# A helical minibinder against an LprI-domain protein

We start with a 93-residue minibinder of three helices, which lays its first helix across the target and lets the other two touch at the edges. The target is a lysozyme inhibitor LprI N-terminal domain-containing protein from Enterobacterales. All the structures and binding effects we discuss come from computation, not experiment.

Target sequence: MKTKIISFTLLMLLSFSGGAALNQNESKQLSDINSRSNNKVTDALKELDKAEVAQVDNNPEMKKQISDLRASWDVMINKKCQLETFESNGTDAKTADFNQCLAKEYLKETEYFNGMLP

Starting binder: SPIKDYIEELLKKLQEKKLLVEEFIEQAPPSAEIEALKKESEDLEKEIRKANKEIKKLMEETDDEEALQAAANFLQSLIQQLAALKQKVINAN

Let's walk along helix 1. The binder's K13 lies against target A20 and A21, and its E16 sits among target L22, L30 and D92. Binder L19 and L20 rest on the target's helices, while binder E23 and F24 reach target I33 and Q29, respectively. From the other helices, binder R49 pairs with target E87, and binder K86 with target E26. We compare each variant with the baseline, the best design up to that point.

## The central face of helix 1

The first variant is E16V/K86Q, and predicted affinity increases greatly. Binder E16 hydrogen bonds to the backbone of target D92, but holds its negative charge near that aspartate. In a shifted pose, valine nestles against target L22, D92 and A93, plausibly relieving the repulsion. Binder Q86 gives up the lysine's salt bridge and only grazes target Q29. We can't divide the credit, and both substitutions enter the baseline.

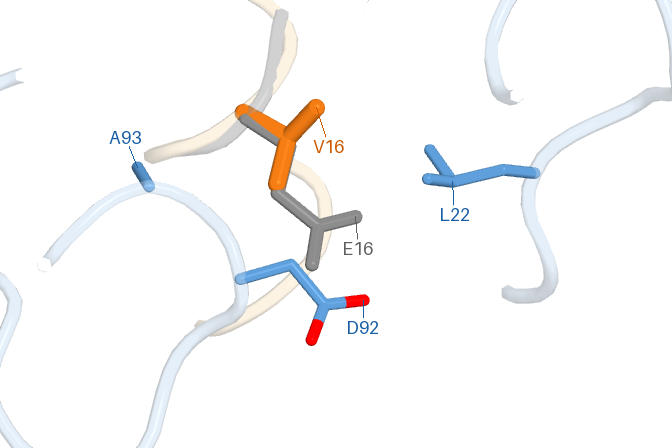
E16V near target L22, D92 and A93, with the old binder laid onto the new pose: old side chain gray, new one orange, target residues blue. Here and below, any dashes link polar atoms that lie close in one sampled model; some don't hold up in repeat predictions, and the text doesn't count them.

Next, E23D/F24D scores far above that baseline. The shorter acid at 23 keeps the contact with target I33 and the baseline's salt bridge to R36, while its hydrogen bond moves from target Q100 to Q29. Binder D24 also hydrogen bonds to Q29, where phenylalanine simply leans on it. The pose shifts, and binder L20 gains a backbone bond to Q29 and contact with target L30. This network around Q29 may explain the gain, and we keep both substitutions.

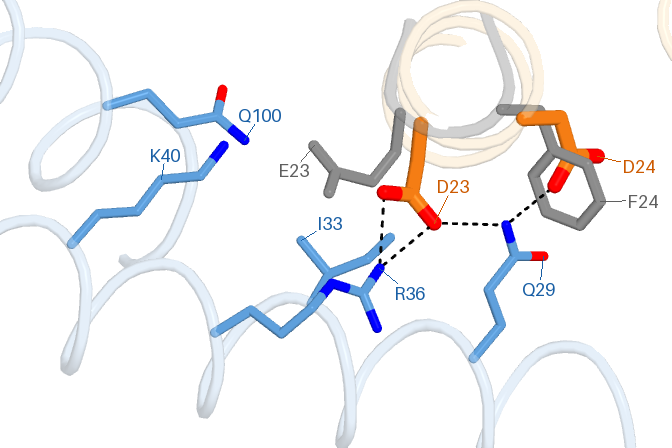
E23D/F24D with target Q29, I33, R36, K40 and Q100.

K13L/L19P is predicted to be strongly deleterious. In the baseline, binder K13 hydrogen bonds to the backbone of target G19, and binder L19 fits against target I33, A93 and A96. The variant can't be placed reliably, so we have no new contacts to inspect. Proline within a helix is the natural suspect, since it lacks the amide hydrogen that helical bonding needs.

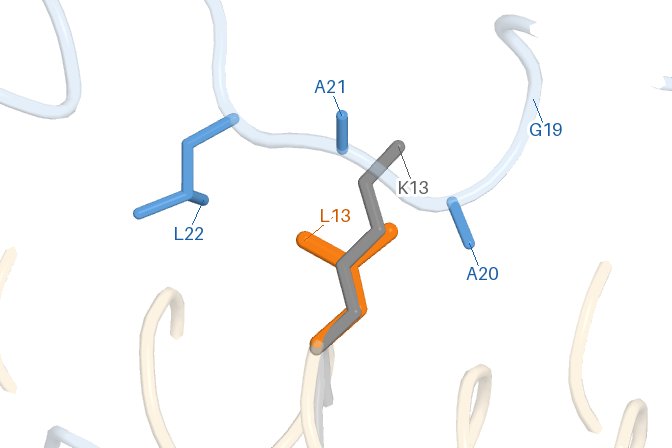
K13L, with the variant laid onto the earlier pose, beside target G19, A20, A21 and L22.

With V16N/E26D, predicted affinity decreases. Asparagine hydrogen bonds to target D92 and the nearby backbone, but lacks valine's contacts with target L22 and L30. Meanwhile, shortening the binder's E26 breaks its salt bridge to target K40. The new hydrogen bonds apparently don't repay the combined losses.

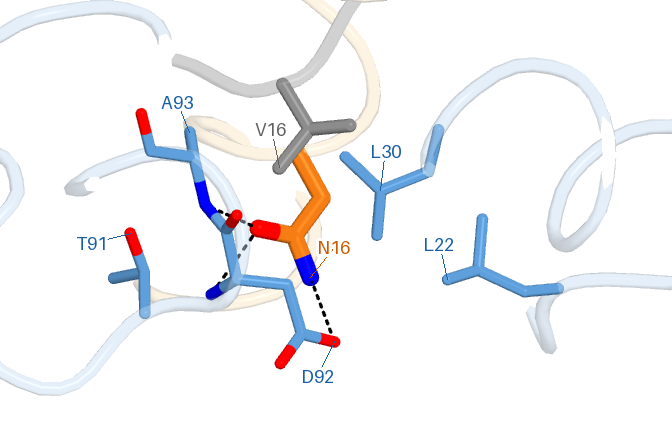
V16N among target L22, L30, T91, D92 and A93.

V16A/D23S scores far below the baseline. Alanine still reaches target L22, but falls short of L30 and D92. Serine replaces the salt bridge to target R36 with a hydrogen bond, and target Q29 loses its bonds to binder positions 20, 23 and 24. Both side chains shrink, and either could be responsible.

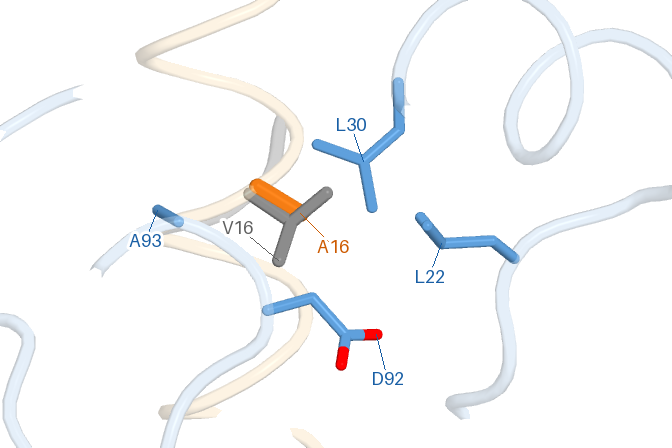
V16A with target L22, L30, D92 and A93.

Now a single substitution, L20R, which is predicted to be deleterious. Arginine gains a salt bridge to target E26 and another hydrogen bond to target Q29, but leaves target L30. Look at the neighbours, too: binder K17 loses its own bridge to that glutamate, and binder V16 loses target L22. The design seems to swap one salt bridge for another at the cost of hydrophobic packing.

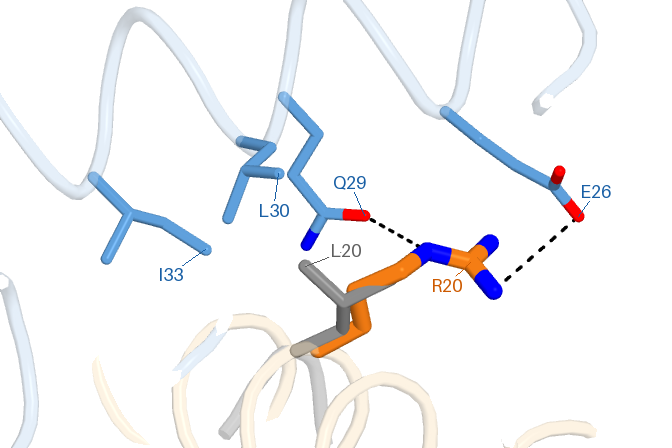
L20R beside target E26, Q29, L30 and I33.

For K13M/L19F, predicted affinity decreases. Methionine trades lysine's hydrogen bond to the target backbone for a spread across target A20, A21 and L22. Phenylalanine keeps leucine's partners and extends to target D97 and Q100, while binder V16 loses touch with target D92. The ring may be too bulky here, though the contacts don't settle the cause.

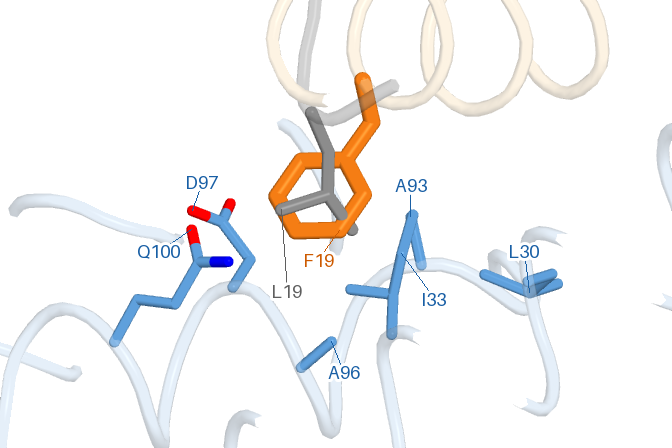
L19F among target L30, I33, A93, A96, D97 and Q100.

## The target's charged sites at E87 and R36

A36E/R49K is predicted to be neutral, and the baseline stands. Binder position 36, on helix 2, has no lasting contact with the target as either residue. At 49, lysine preserves arginine's packing and salt bridge with target E87, so either positive side chain appears to serve.

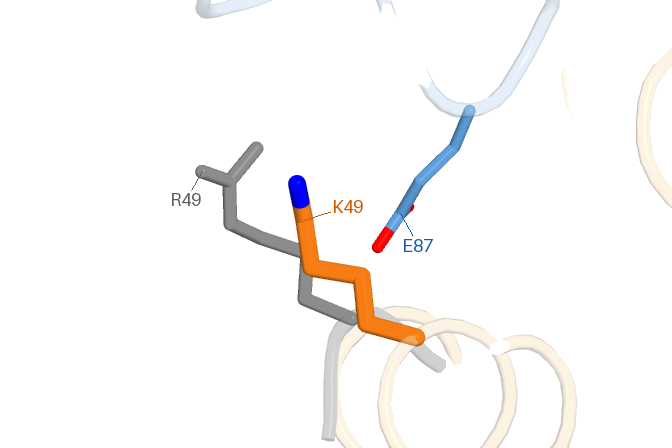
R49K next to target E87.

K13F/D23T scores below the baseline. Phenylalanine covers the target from G19 to L22, in place of lysine's hydrogen bond. Threonine stays against target I33 but makes neither aspartate's bridge to R36 nor its bond to Q29, and binder L20 loses its backbone bond as well. Those polar losses are a plausible cause, although the pairing leaves that open.

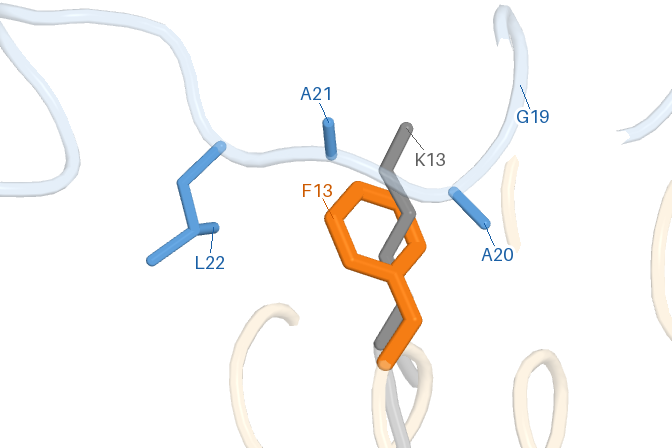
K13F alongside target G19, A20, A21 and L22.

Take D23L alone, and predicted affinity decreases sharply. Leucine touches target I33 and Q100, but can't replace the polar links to Q29 and R36. Binder L19 also parts from target I33, and binder L20 loses target L30 and its backbone bond to Q29. New peripheral contacts from binder L10 and Q15 don't compensate. Aspartate seems to help seat this whole stretch of helix.

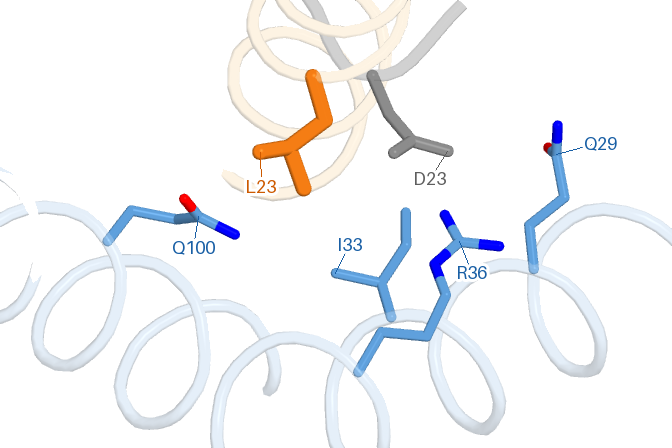
D23L with target Q29, I33, R36 and Q100.

## The target's loops and the helices beside them

Q15A scores level with the baseline and isn't adopted. Glutamine and alanine both rest against T91 in a target loop, suggesting that the amide adds little.

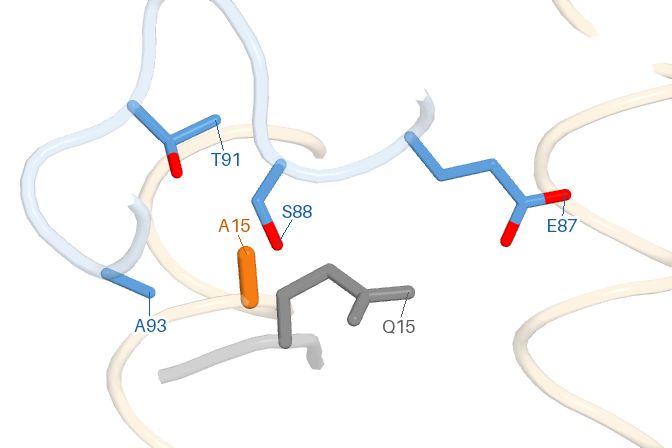
Q15A near target E87, S88, T91 and A93.

L19M leaves predicted affinity essentially unchanged, so leucine stays. Methionine holds on to target I33, A93 and A96 and adds D97, while binder E22 no longer sits close to that acid. A flexible hydrophobic chain seems to fill this spot about as well as leucine.

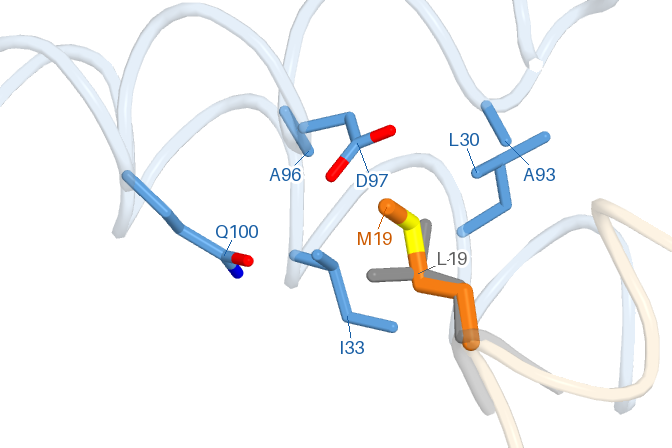
L19M among target L30, I33, A93, A96, D97 and Q100.

K13I is predicted to be beneficial, and it joins the baseline. Lysine touches target A20 and bonds to the backbone of G19; isoleucine forgoes that bond and lies across target A20, A21 and L22. Their side chains are nonpolar, so covering them is probably worth more. Leucine, methionine and phenylalanine at 13 each come with a second substitution, which may mask a similar benefit.

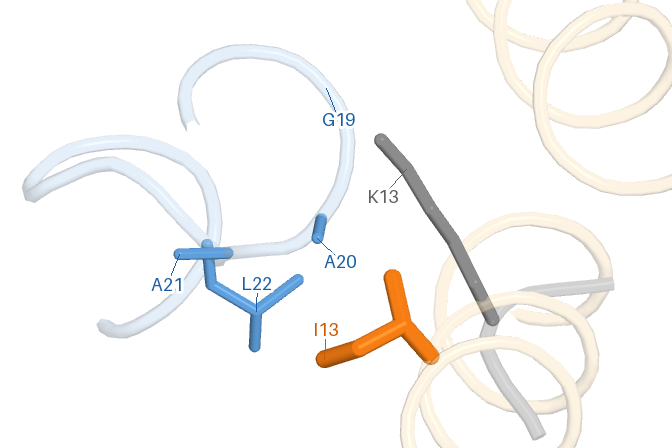
K13I beside target G19, A20, A21 and L22.

With L20V/D24P, we see a large decrease in predicted affinity. Valine touches only target Q29, giving up leucine's reach to target E26 and L30, and proline loses aspartate's hydrogen bond to Q29. The pose shifts, breaking the links from binder D23 to target Q29 and from binder E26 to target K40. Reduced packing and a proline-strained helix could both contribute.

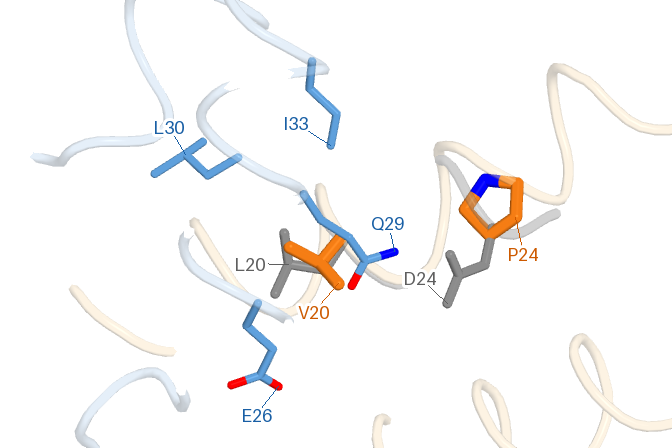
L20V/D24P with target E26, Q29, L30 and I33.

L19I/L20I scores below the baseline. Binder position 19 retains target A93 but loses I33 and A96, while position 20 loses target L30 and the backbone bond to Q29. Isoleucine has the same atoms as leucine but branches nearer the backbone, so shape appears to matter as well as hydrophobicity.

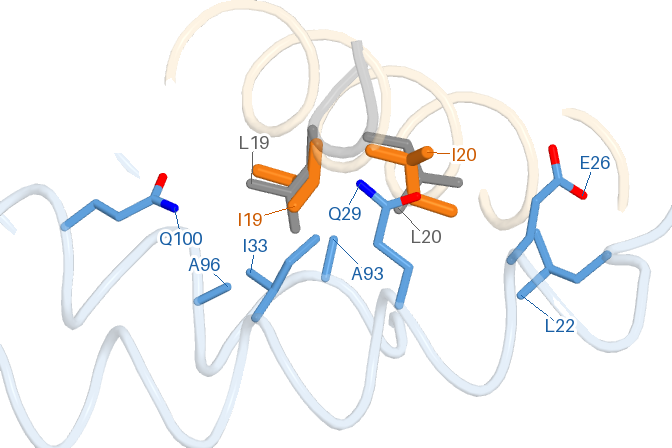
L19I/L20I facing target E26, Q29, I33, A93 and A96.

I13Q is predicted to be deleterious. Glutamine touches target A20 and hydrogen bonds to its backbone, but abandons isoleucine's contacts with A21 and L22. As the pose shifts, binder V16 loses target L30 and A93. As with lysine, a hydrogen bond here seems a poor exchange for nonpolar coverage.

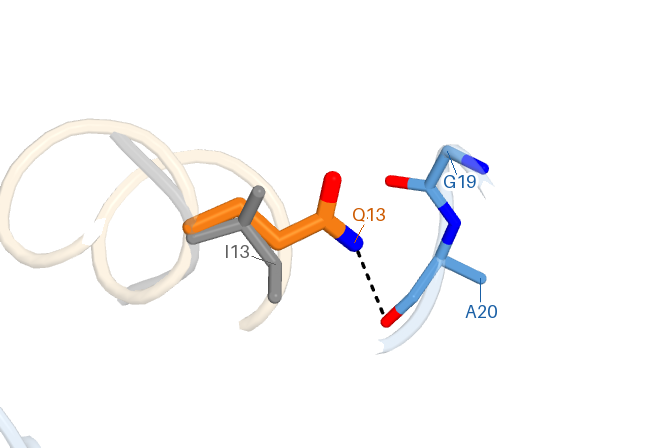
I13Q near target G19 and A20, with the old binder laid onto the new pose.

## Helix 3 and the C-terminal part of helix 1

For D23E/Q86A, predicted affinity decreases. Glutamate keeps target I33 and R36, but bonds to target Q100 instead of Q29. Alanine removes the hydrogen bond that binder Q86 makes to Q29 in this baseline. Binder L20's backbone bond and binder E26's salt bridge also disappear. A thinner network around Q29 is a likely explanation, with both substitutions involved.

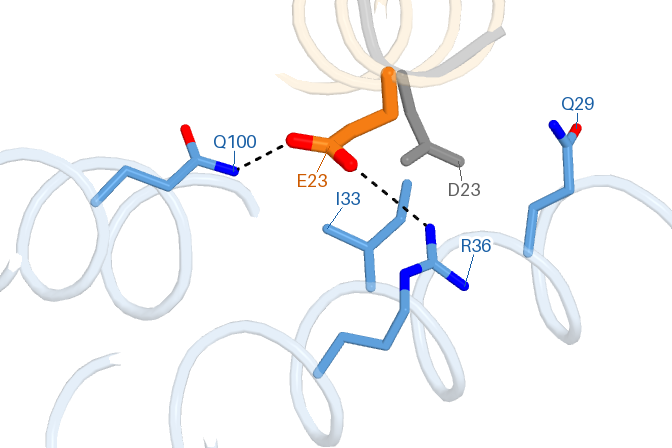
D23E with target Q29, I33, R36 and Q100.

I79E is predicted to be neutral, and we don't carry it forward. On helix 3, either side chain only brushes target G19, which probably explains why a charge is tolerated. Binder Y6 picks up contact with target A20, to no evident advantage.

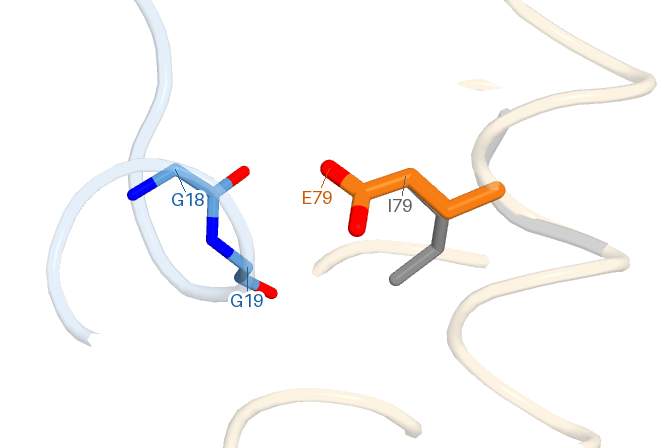
I79E near target G18 and G19.

E26Q/Q27R scores about the same as the baseline, which stays in place. Binder position 26 goes from a salt bridge with target K40 to a glancing contact. At 27, a glutamine that skims target R36 becomes a positive charge close to it. Both changes look unfavorable, so the contacts don't explain the tie.

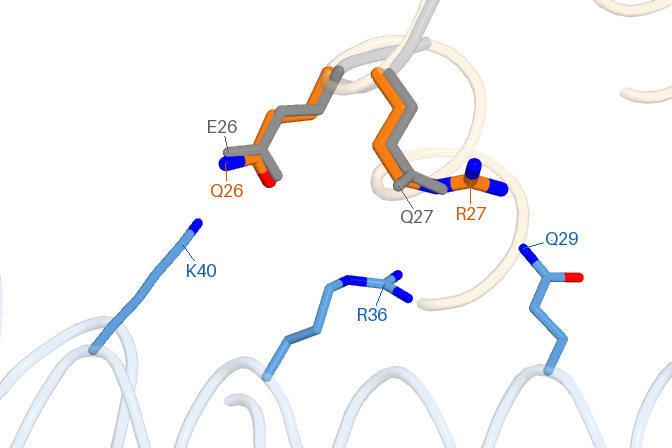
E26Q/Q27R with target Q29, R36 and K40.

## The interface as a whole

The best design overall carries K13I/E16V/E23D/F24D/K86Q. It scores far above the start, and its interface is predicted with confidence.

Final binder: SPIKDYIEELLKILQVKKLLVEDDIEQAPPSAEIEALKKESEDLEKEIRKANKEIKKLMEETDDEEALQAAANFLQSLIQQLAALQQKVINAN

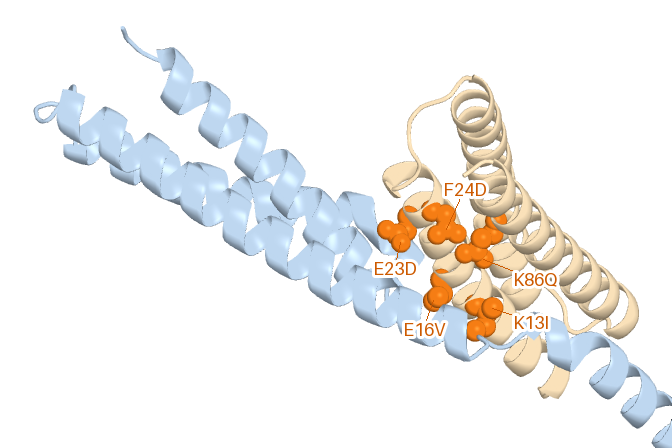
The whole final complex, with the target pale blue, the binder pale orange and side chains that differ from the start as orange spheres.

So what does this target want? The predictions favor a helix that offers a hydrophobic run followed by a short acidic patch. Binder I13 covers target A20 to L22, and binder V16 meets target L22 and L30 without bringing a negative charge to D92. Leucine or methionine at 19 suits target I33, A93 and A96, and leucine at 20 reaches target L30. Binder D23 then links target R36 and Q29, with D24, Q86 and the backbone of L20 also bonding to that glutamine. Binder positions 15, 26, 27, 36 and 79 tolerate the substitutions tried, and 49 accepts lysine for arginine.

The same predictions argue against trading nonpolar contact for polar bonds at 13 or 20, and against leucine at 23. With less certainty, because the substitutions come in pairs, they also disfavor proline in helix 1, a smaller or polar residue at 16, phenylalanine at 19, branching near the backbone at 19 and 20, and the other replacements tried for aspartate at 23.